Designing a minibinder for the aspartate carbamoyltransferase regulatory chain

The target is the regulatory chain of bacterial aspartate carbamoyltransferase, an enzyme of pyrimidine synthesis. Its binding site centres on a beta strand edge, flanked by other strands, loops and a helix.

Target sequence: MSQKEIPETGRLNIGGLNEGVVIDHIQAGGAMKIYEYLNLEKLDCSVAIIKNARSNKMGKKDIIKIEGPLDIDLNVLGVLDPNLTINIIKDNNIVAKHKLELPETVTGIIRCKNPRCITSIEQELPHSFKLTDRNRRIYRCIYCESKFKGSLVN

Starting binder, 74 residues: MSEEEIELIKERLESLKRLLKEIGVDEDDIDILLNMSVDSMDYFSDDSEVYLILKGKVYKVIIKDNKIKEVIKL

Structure prediction before any mutation:
Amino acid sequence: MSQKEIPETGRLNIGGLNEGVVIDHIQAGGAMKIYEYLNLEKLDCSVAIIKNARSNKMGKKDIIKIEGPLDIDLNVLGVLDPNLTINIIKDNNIVAKHKLELPETVTGIIRCKNPRCITSIEQELPHSFKLTDRNRRIYRCIYCESKFKGSLVN
Amino acid sequence: MSEEEIELIKERLESLKRLLKEIGVDEDDIDILLNMSVDSMDYFSDDSEVYLILKGKVYKVIIKDNKIKEVIKL
Repeated sequence: MSQKEIPETGRLNIGGLNEGVVIDHIQAGGAMKIYEYLNLEKLDCSVAIIKNARSNKMGKKDIIKIEGPLDIDLNVLGVLDPNLTINIIKDNNIVAKHKLELPETVTGIIRCKNPRCITSIEQELPHSFKLTDRNRRIYRCIYCESKFKGSLVN
Repeated sequence: MSEEEIELIKERLESLKRLLKEIGVDEDDIDILLNMSVDSMDYFSDDSEVYLILKGKVYKVIIKDNKIKEVIKL
């Protein structure tokens, strides 16, 4: 079911991914941060990364394609960049666009970097951040209130 | 899709398949890598960098003169 035939008749059957997620309109240079934050290297999945692609919308962009029926929490991407386009693929068709919303709390995906935070001492403590300024997309550690503002390119 | 766009995609798919075979990728993995690439082939350009990741292996696709010229297993 997941196997995709290469066109044999000279007419391209544009299907691409049988089942998966396409992350589009990534700021050029941002793909590797997304790859890291989604922990894609730990998943038994197929990934295509196209860096520095041309974009009518952005001039240049990155694209990530993830193949497989993946249970991935995509909301972390809203913390990094709410302007991403997330397409859900099934049976070689876009069946949904995932709307990125800023979660009120993010746990286990962003690590607090304050060396004075209890999380620097207690390795098993879950790192958690709460949204404190929706317009500026600012989060703060629930323990020490250190600021986090995500970006794809530093 | 124009006939020129279709021919470009076909040429790139054929090149990618040949290059993957040359570096010893087995047929089942080649089919997966081609399928992952097919609907993005029009984004491949001399300025782009393309990485295909399958089963913990990373393949860098090198585009030069608007053609896929090399695949490097990283």

At the start, the binder's first strand pairs with that edge: binder Glu49, Tyr51 and Ile53 make backbone hydrogen bonds with target Lys51, Ile49 and Val47, respectively. Binder Met36 covers target Ser46 to Ala48, and binder Asp39 forms a salt bridge with target Lys65.

Every structure and binding effect here is computed, not measured. Each mutant carries replacements in the best binder so far, called the reference.

What happens to affinity when aspartate 47 to serine and glutamate 49 to aspartate are introduced?

Prediction: Affinity falls. Loop residue 47 loses its backbone hydrogen bond to target Asn52, while strand residue 49 stays paired with target Lys51. Either the lost bond or the shorter acid could be responsible.

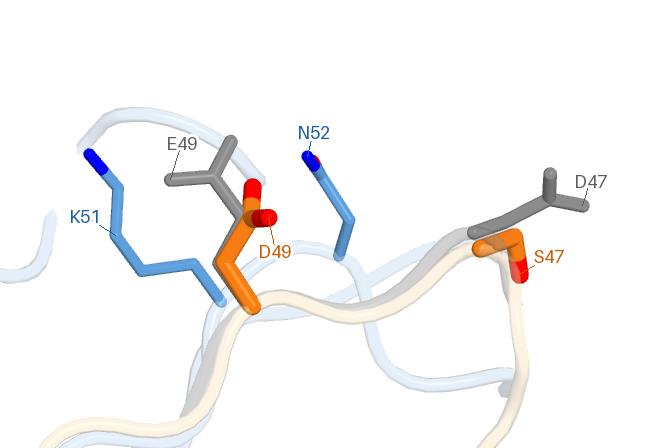
Aspartate 47 to serine and glutamate 49 to aspartate, with old side chains gray, new ones orange, and target Lys51 and Asn52 blue. In every panel, a dashed line is a polar contact in that particular model; only those that persist from model to model count as bonds in the text.

Does the mutant with serine 45 to asparagine and aspartate 47 to glycine lose or gain affinity?

Prediction: It gains affinity and becomes the reference. Loop position 45 has no stable contact before or after, Gly47 only grazes target Lys51 and Asn52, and binder Ser40 leaves target Ile50. These contacts do not explain the gain, though glycine may ease the turn into the strand.

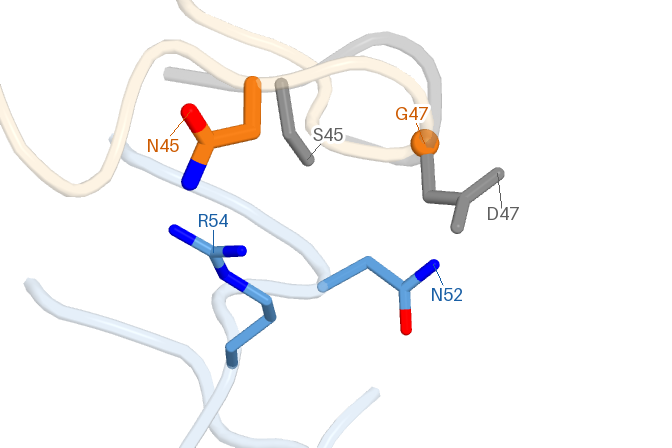
Serine 45 to asparagine and aspartate 47 to glycine, with target Asn52 and Arg54.

Do asparagine 35 to leucine and leucine 52 to valine compromise binding?

Prediction: Yes, severely. Position 35, in the second helix, still skims target Gly15 and Gly16, and Val52 still meets target Ala48. However, the binder shifts, its Ile53 losing packing against target Val47 and its Tyr43 a hydrogen bond to target Lys61.

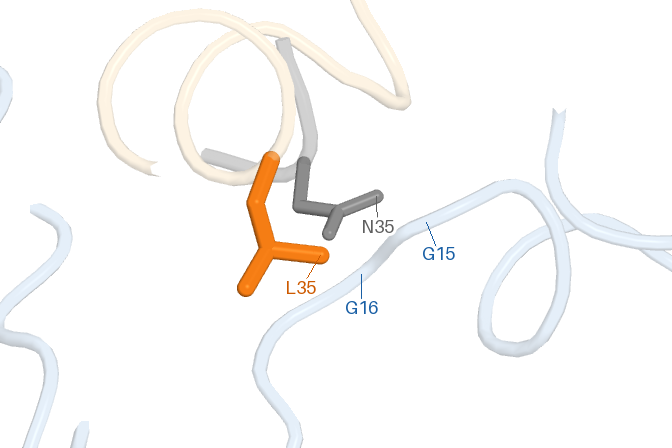
Asparagine 35 to leucine, with target Gly15 and Gly16.

Would asparagine 35 to glutamine and methionine 36 to tyrosine disrupt binding?

Prediction: Yes, greatly. Gln35 makes only faint contact. Tyr36 covers the same patch as methionine and adds a hydrogen bond to the backbone of target Val47, but binder Tyr43 loses its bond to target Lys61. The rigid ring may fit less comfortably here.

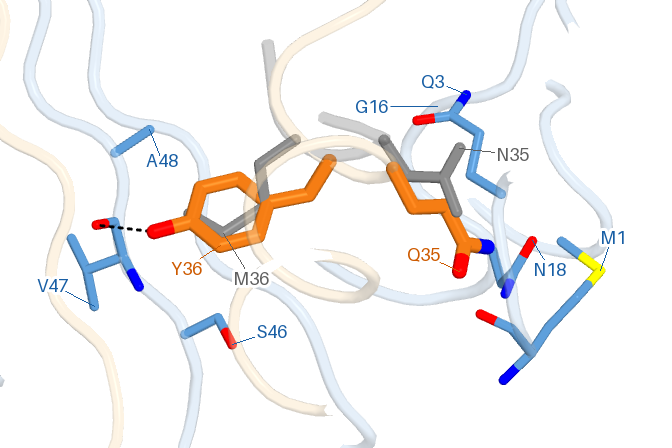
Asparagine 35 to glutamine and methionine 36 to tyrosine, with target Gly16, Asn18 and Ser46 to Ala48.

How does affinity respond to asparagine 35 to histidine and tyrosine 51 to valine?

Prediction: It holds about steady, and the reference stays. His35 hydrogen bonds to the backbone of target Gly15, while Val51 keeps the strand pairing but no longer lies against target Lys51. Gains and losses may cancel.

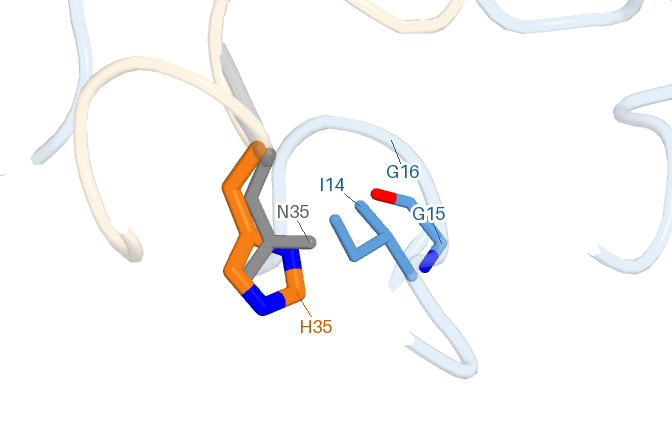
Asparagine 35 to histidine, with target Ile14, Gly15 and Gly16.

Is affinity lost or gained with glutamate 49 to aspartate, valine 50 to threonine and isoleucine 53 to methionine?

Prediction: Much is lost, and the binder cannot be placed reliably. In the reference, Val50 rests on target Ile50, and Ile53 on target Tyr35 and Val47. Added polarity and flexibility may undermine this hydrophobic seam.

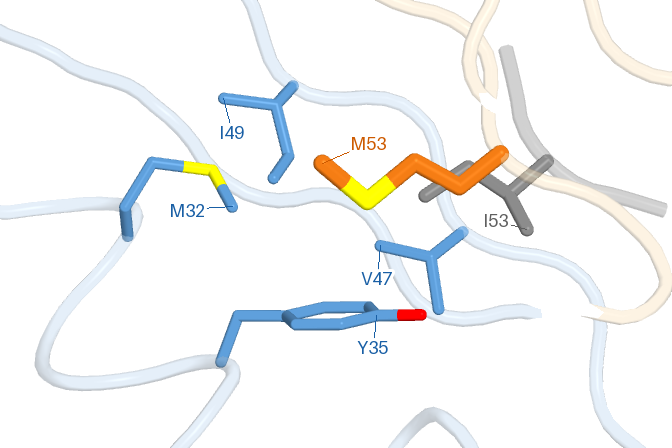
Isoleucine 53 to methionine, with target Met32, Tyr35, Val47 and Ile49.

Is binding compromised by glutamate 49 to proline and tyrosine 51 to phenylalanine?

Prediction: Yes, badly, with no dependable bound arrangement. Both positions normally pair with the target strand. Proline is the likelier culprit, since it lacks the backbone amide hydrogen and distorts strands.

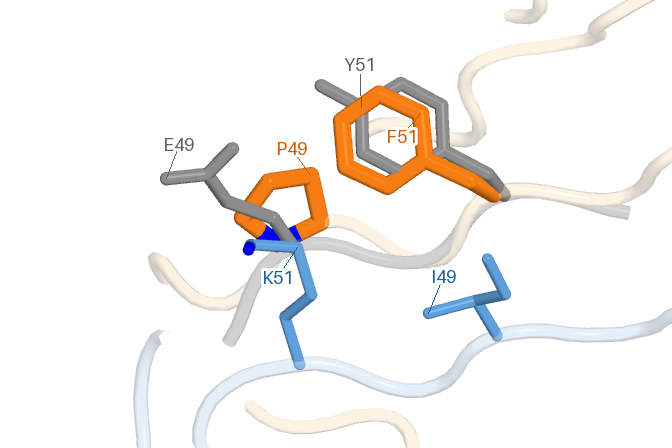
Glutamate 49 to proline and tyrosine 51 to phenylalanine, with target Ile49 and Lys51.

Would valine 38 to asparagine, asparagine 45 to aspartate and serine 48 to tyrosine disrupt binding?

Prediction: Yes, severely, leaving the binder's position uncertain. In the reference, helix residue Val38 meets target Ile14, loop residue Ser48 bonds to the backbone of target Asn52, and Asn45 has no stable partner. Tyrosine may be too bulky for this loop.

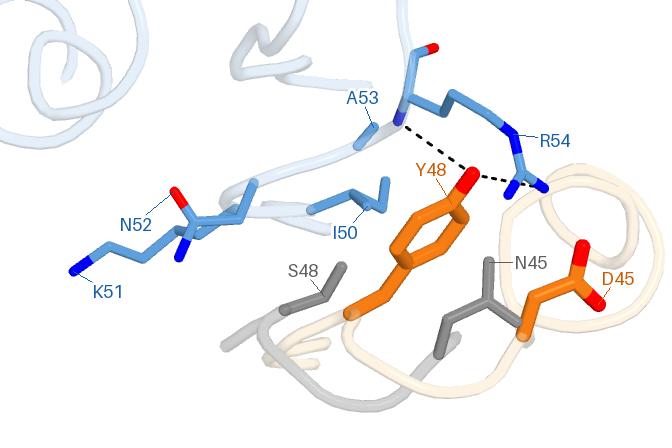
Asparagine 45 to aspartate and serine 48 to tyrosine, with target Ile50 to Arg54.

What happens to affinity with tyrosine 43 to leucine and tyrosine 51 to phenylalanine?

Prediction: Affinity rises, and this mutant becomes the reference. Loop residue 43 leaves target Ala53, Lys61 and Ile63 to lie against target Arg54 and pair with its backbone. Binder Ile6, Lys17 and Leu34 also pick up target Pro7, Leu12 and Ile14. Phe51 keeps tyrosine's contacts, which suggests, without proving, that the loop change matters more.

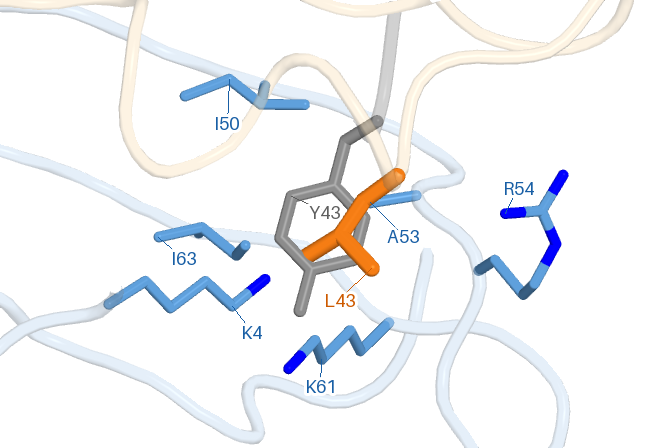
Tyrosine 43 to leucine, with target Ala53, Arg54, Lys61 and Ile63.

Does combining lysine 10 to glycine, aspartate 39 to asparagine and valine 50 to lysine lose or gain affinity?

Prediction: It loses a great deal, and no trustworthy complex emerges. The original residues touch target Thr9, Ile6 and Ile50, respectively. Glycine may weaken the first helix, and binder Lys50 would bring charge to a hydrophobic contact.

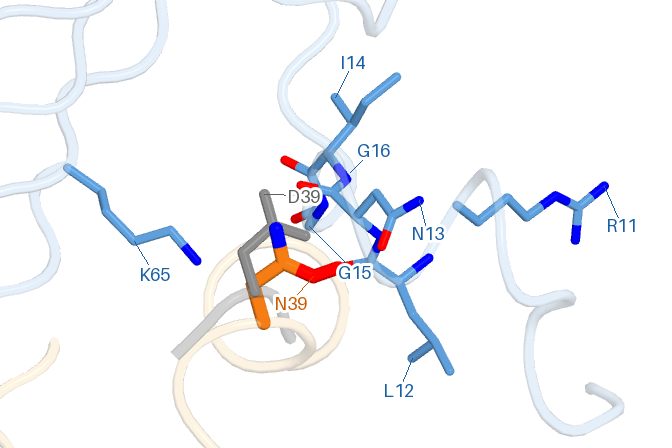
Aspartate 39 to asparagine, with target Arg11 to Gly16 and Lys65.

Do glutamate 49 to glutamine and phenylalanine 51 to leucine compromise binding?

Prediction: Yes, they do. Strand pairing survives, but target Lys51 loses both its salt bridge to binder position 49 and its packing with position 51. A neutral amide probably serves this lysine less well than an acid.

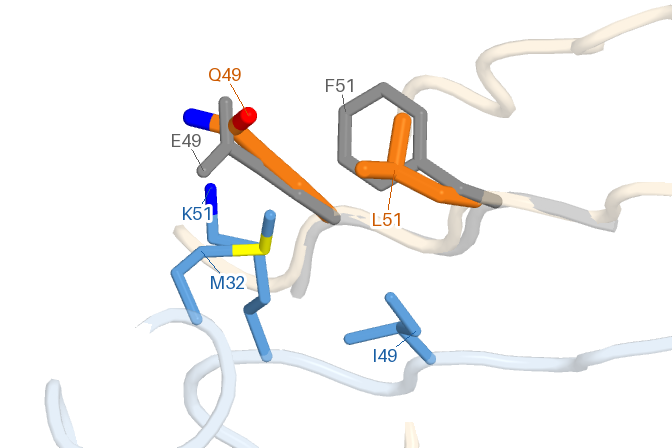
Glutamate 49 to glutamine and phenylalanine 51 to leucine, with target Met32, Ile49 and Lys51.

Would leucine 43 to tyrosine and asparagine 45 to glycine disrupt binding?

Prediction: Yes, greatly. Tyr43 abandons target Arg54 for its earlier partners, Gly45 lacks the hydrogen bond that Asn45 now makes to the backbone of target Asn52, and the binder shifts. This loop appears to help set its orientation.

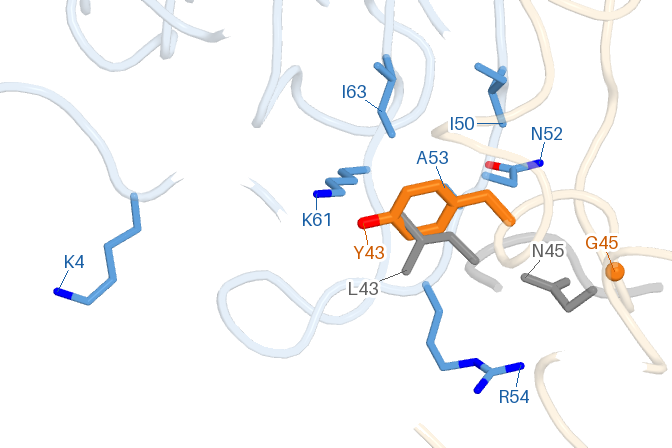
Leucine 43 to tyrosine and asparagine 45 to glycine, with target Asn52, Ala53, Arg54, Lys61 and Ile63.

What do valine 38 to serine and phenylalanine 44 to leucine do to affinity?

Prediction: It changes little, and neither is kept. Ser38 lets go of target Ile6 and Ile14, loop residue Leu44 only brushes target Ile50, and the binder moves. The contacts do not explain this tolerance.

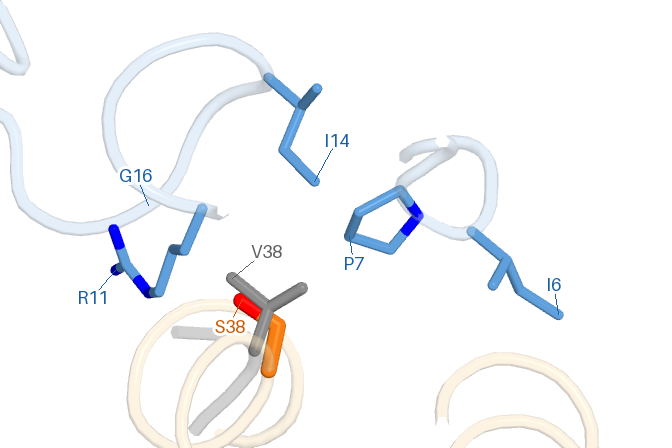
Valine 38 to serine, with target Ile6, Pro7 and Ile14.

Does the mutant with methionine 36 to leucine, serine 40 to aspartate and serine 48 to threonine lose or gain affinity?

Prediction: It gains affinity and becomes the reference. Loop residue Asp40 turns a hydrogen bond with target Lys65 into a salt bridge and nestles against target Ile50 and Ile63. Thr48 keeps serine's bond to target Asn52 and adds packing. Leu36 retains target Ser46 and Val47 but releases Ala48 and Glu67. Charge pairing plausibly helps, though no replacement is isolated.

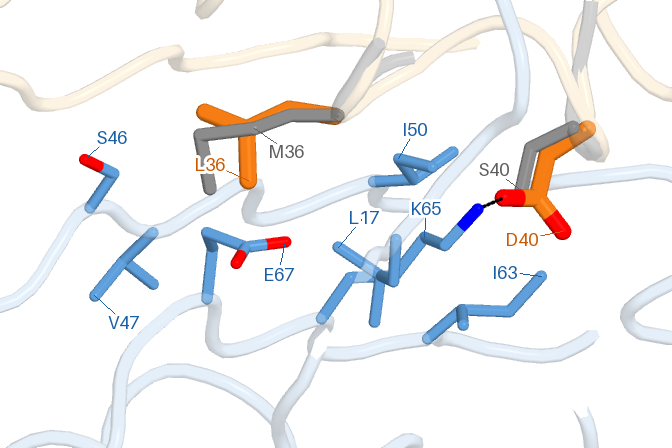
Methionine 36 to leucine and serine 40 to aspartate, with target Ser46, Val47, Ile50, Ile63 and Lys65.

Is binding compromised by lysine 17 to valine and phenylalanine 51 to leucine?

Prediction: No, it roughly matches the reference, which stays. Position 17, in the first helix, moves from target Leu12 to Arg11, and Leu51 loses the ring's contact with target Lys51. New salt bridges from binder Glu27 and Asp31 to target Arg11 may compensate.

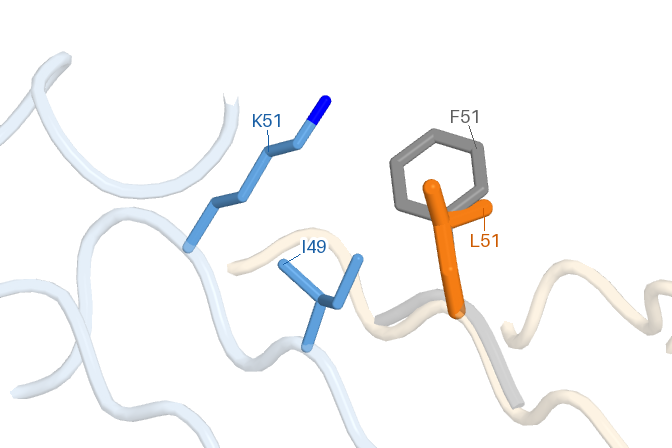
Phenylalanine 51 to leucine, with target Ile49 and Lys51.

Would lysine 17 to alanine and aspartate 31 to valine disrupt binding?

Prediction: No, binding looks undisturbed, and the reference stands. Ala17 scarcely reaches target Leu12, where lysine rested, and helix position 31, previously without stable contact, just skims target Leu12 to Ile14. Both seem peripheral.

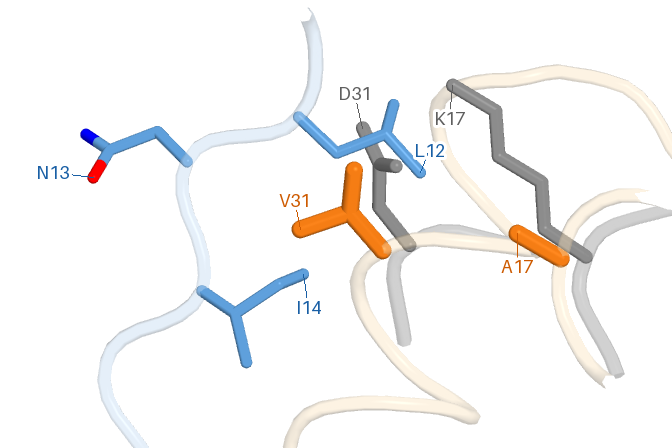
Lysine 17 to alanine and aspartate 31 to valine, with target Leu12, Asn13 and Ile14.

What happens to affinity with lysine 17 to tryptophan, aspartate 31 to serine and leucine 34 to lysine?

Prediction: It falls sharply. The binder shifts, with Trp17 off target Leu12 and Lys34 hardly reaching target Ile14. Ser31 bonds to target Glu67, but binder Leu36 loses target Ser46, Val47 and Lys65. Charge at a formerly hydrophobic helix contact may drive the move.

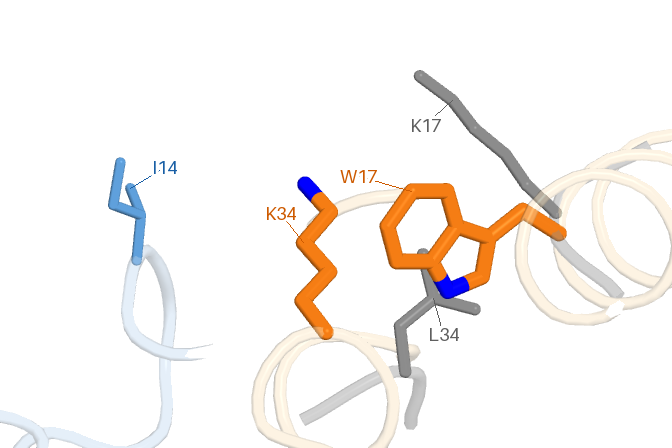
Lysine 17 to tryptophan and leucine 34 to lysine near target Ile14, with the old binder laid onto the new pose.

Is affinity lost or gained with asparagine 35 to aspartate and leucine 52 to lysine?

Prediction: It is lost. Asp35 drops the hydrogen bonds that Asn35 now makes to the backbone of target Gly15 and Gly16, perhaps because a carboxylate cannot donate them. Lys52 largely gives up leucine's hydrophobic contact with target Ala48.

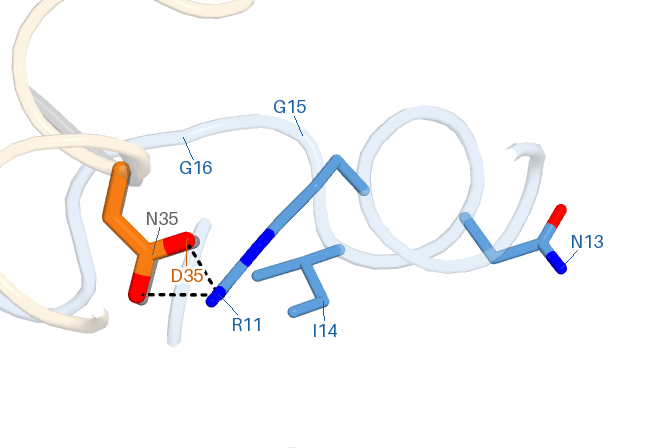
Asparagine 35 to aspartate, with target Ile14, Gly15 and Gly16.

The best design overall carries Leu36, Asp40, Leu43, Asn45, Gly47, Thr48 and Phe51. It is predicted to bind far better than the start, through a confidently modelled interface.

Final sequence: MSEEEIELIKERLESLKRLLKEIGVDEDDIDILLNLSVDDMDLFNDGTEVFLILKGKVYKVIIKDNKIKEVIKL

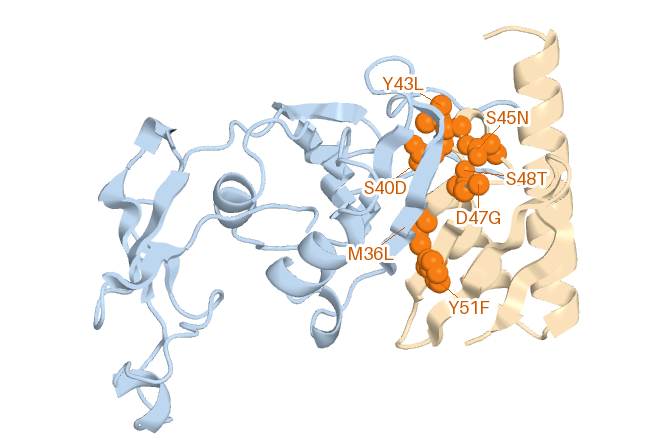
The final complex, with the target pale blue, the binder pale orange, and side chains that differ from the start as orange spheres.

The predictions favor a binder whose residues 49 to 53 pair with the target's strand edge. Along it, they favor hydrophobic Val50, Leu52 and Ile53, with Glu49 beside target Lys51. Binder position 51 is more forgiving, since valine and leucine can be tolerated there.

In the preceding loop, the favored combination is an acid at 40 for target Lys65, leucine at 43 against target Arg54, glycine at 47, and compact hydrogen bond donors at 45 and 48 for the backbone of target Asn52. In the second helix, it is leucine at 34 and 36, with asparagine or perhaps histidine at 35 facing the target's glycines.

Because replacements come in groups, individual blame remains an inference. Still, the predictions argue against proline in the pairing strand, lysine at binder positions 34, 50 and 52, and tyrosine at 36, 43 and 48.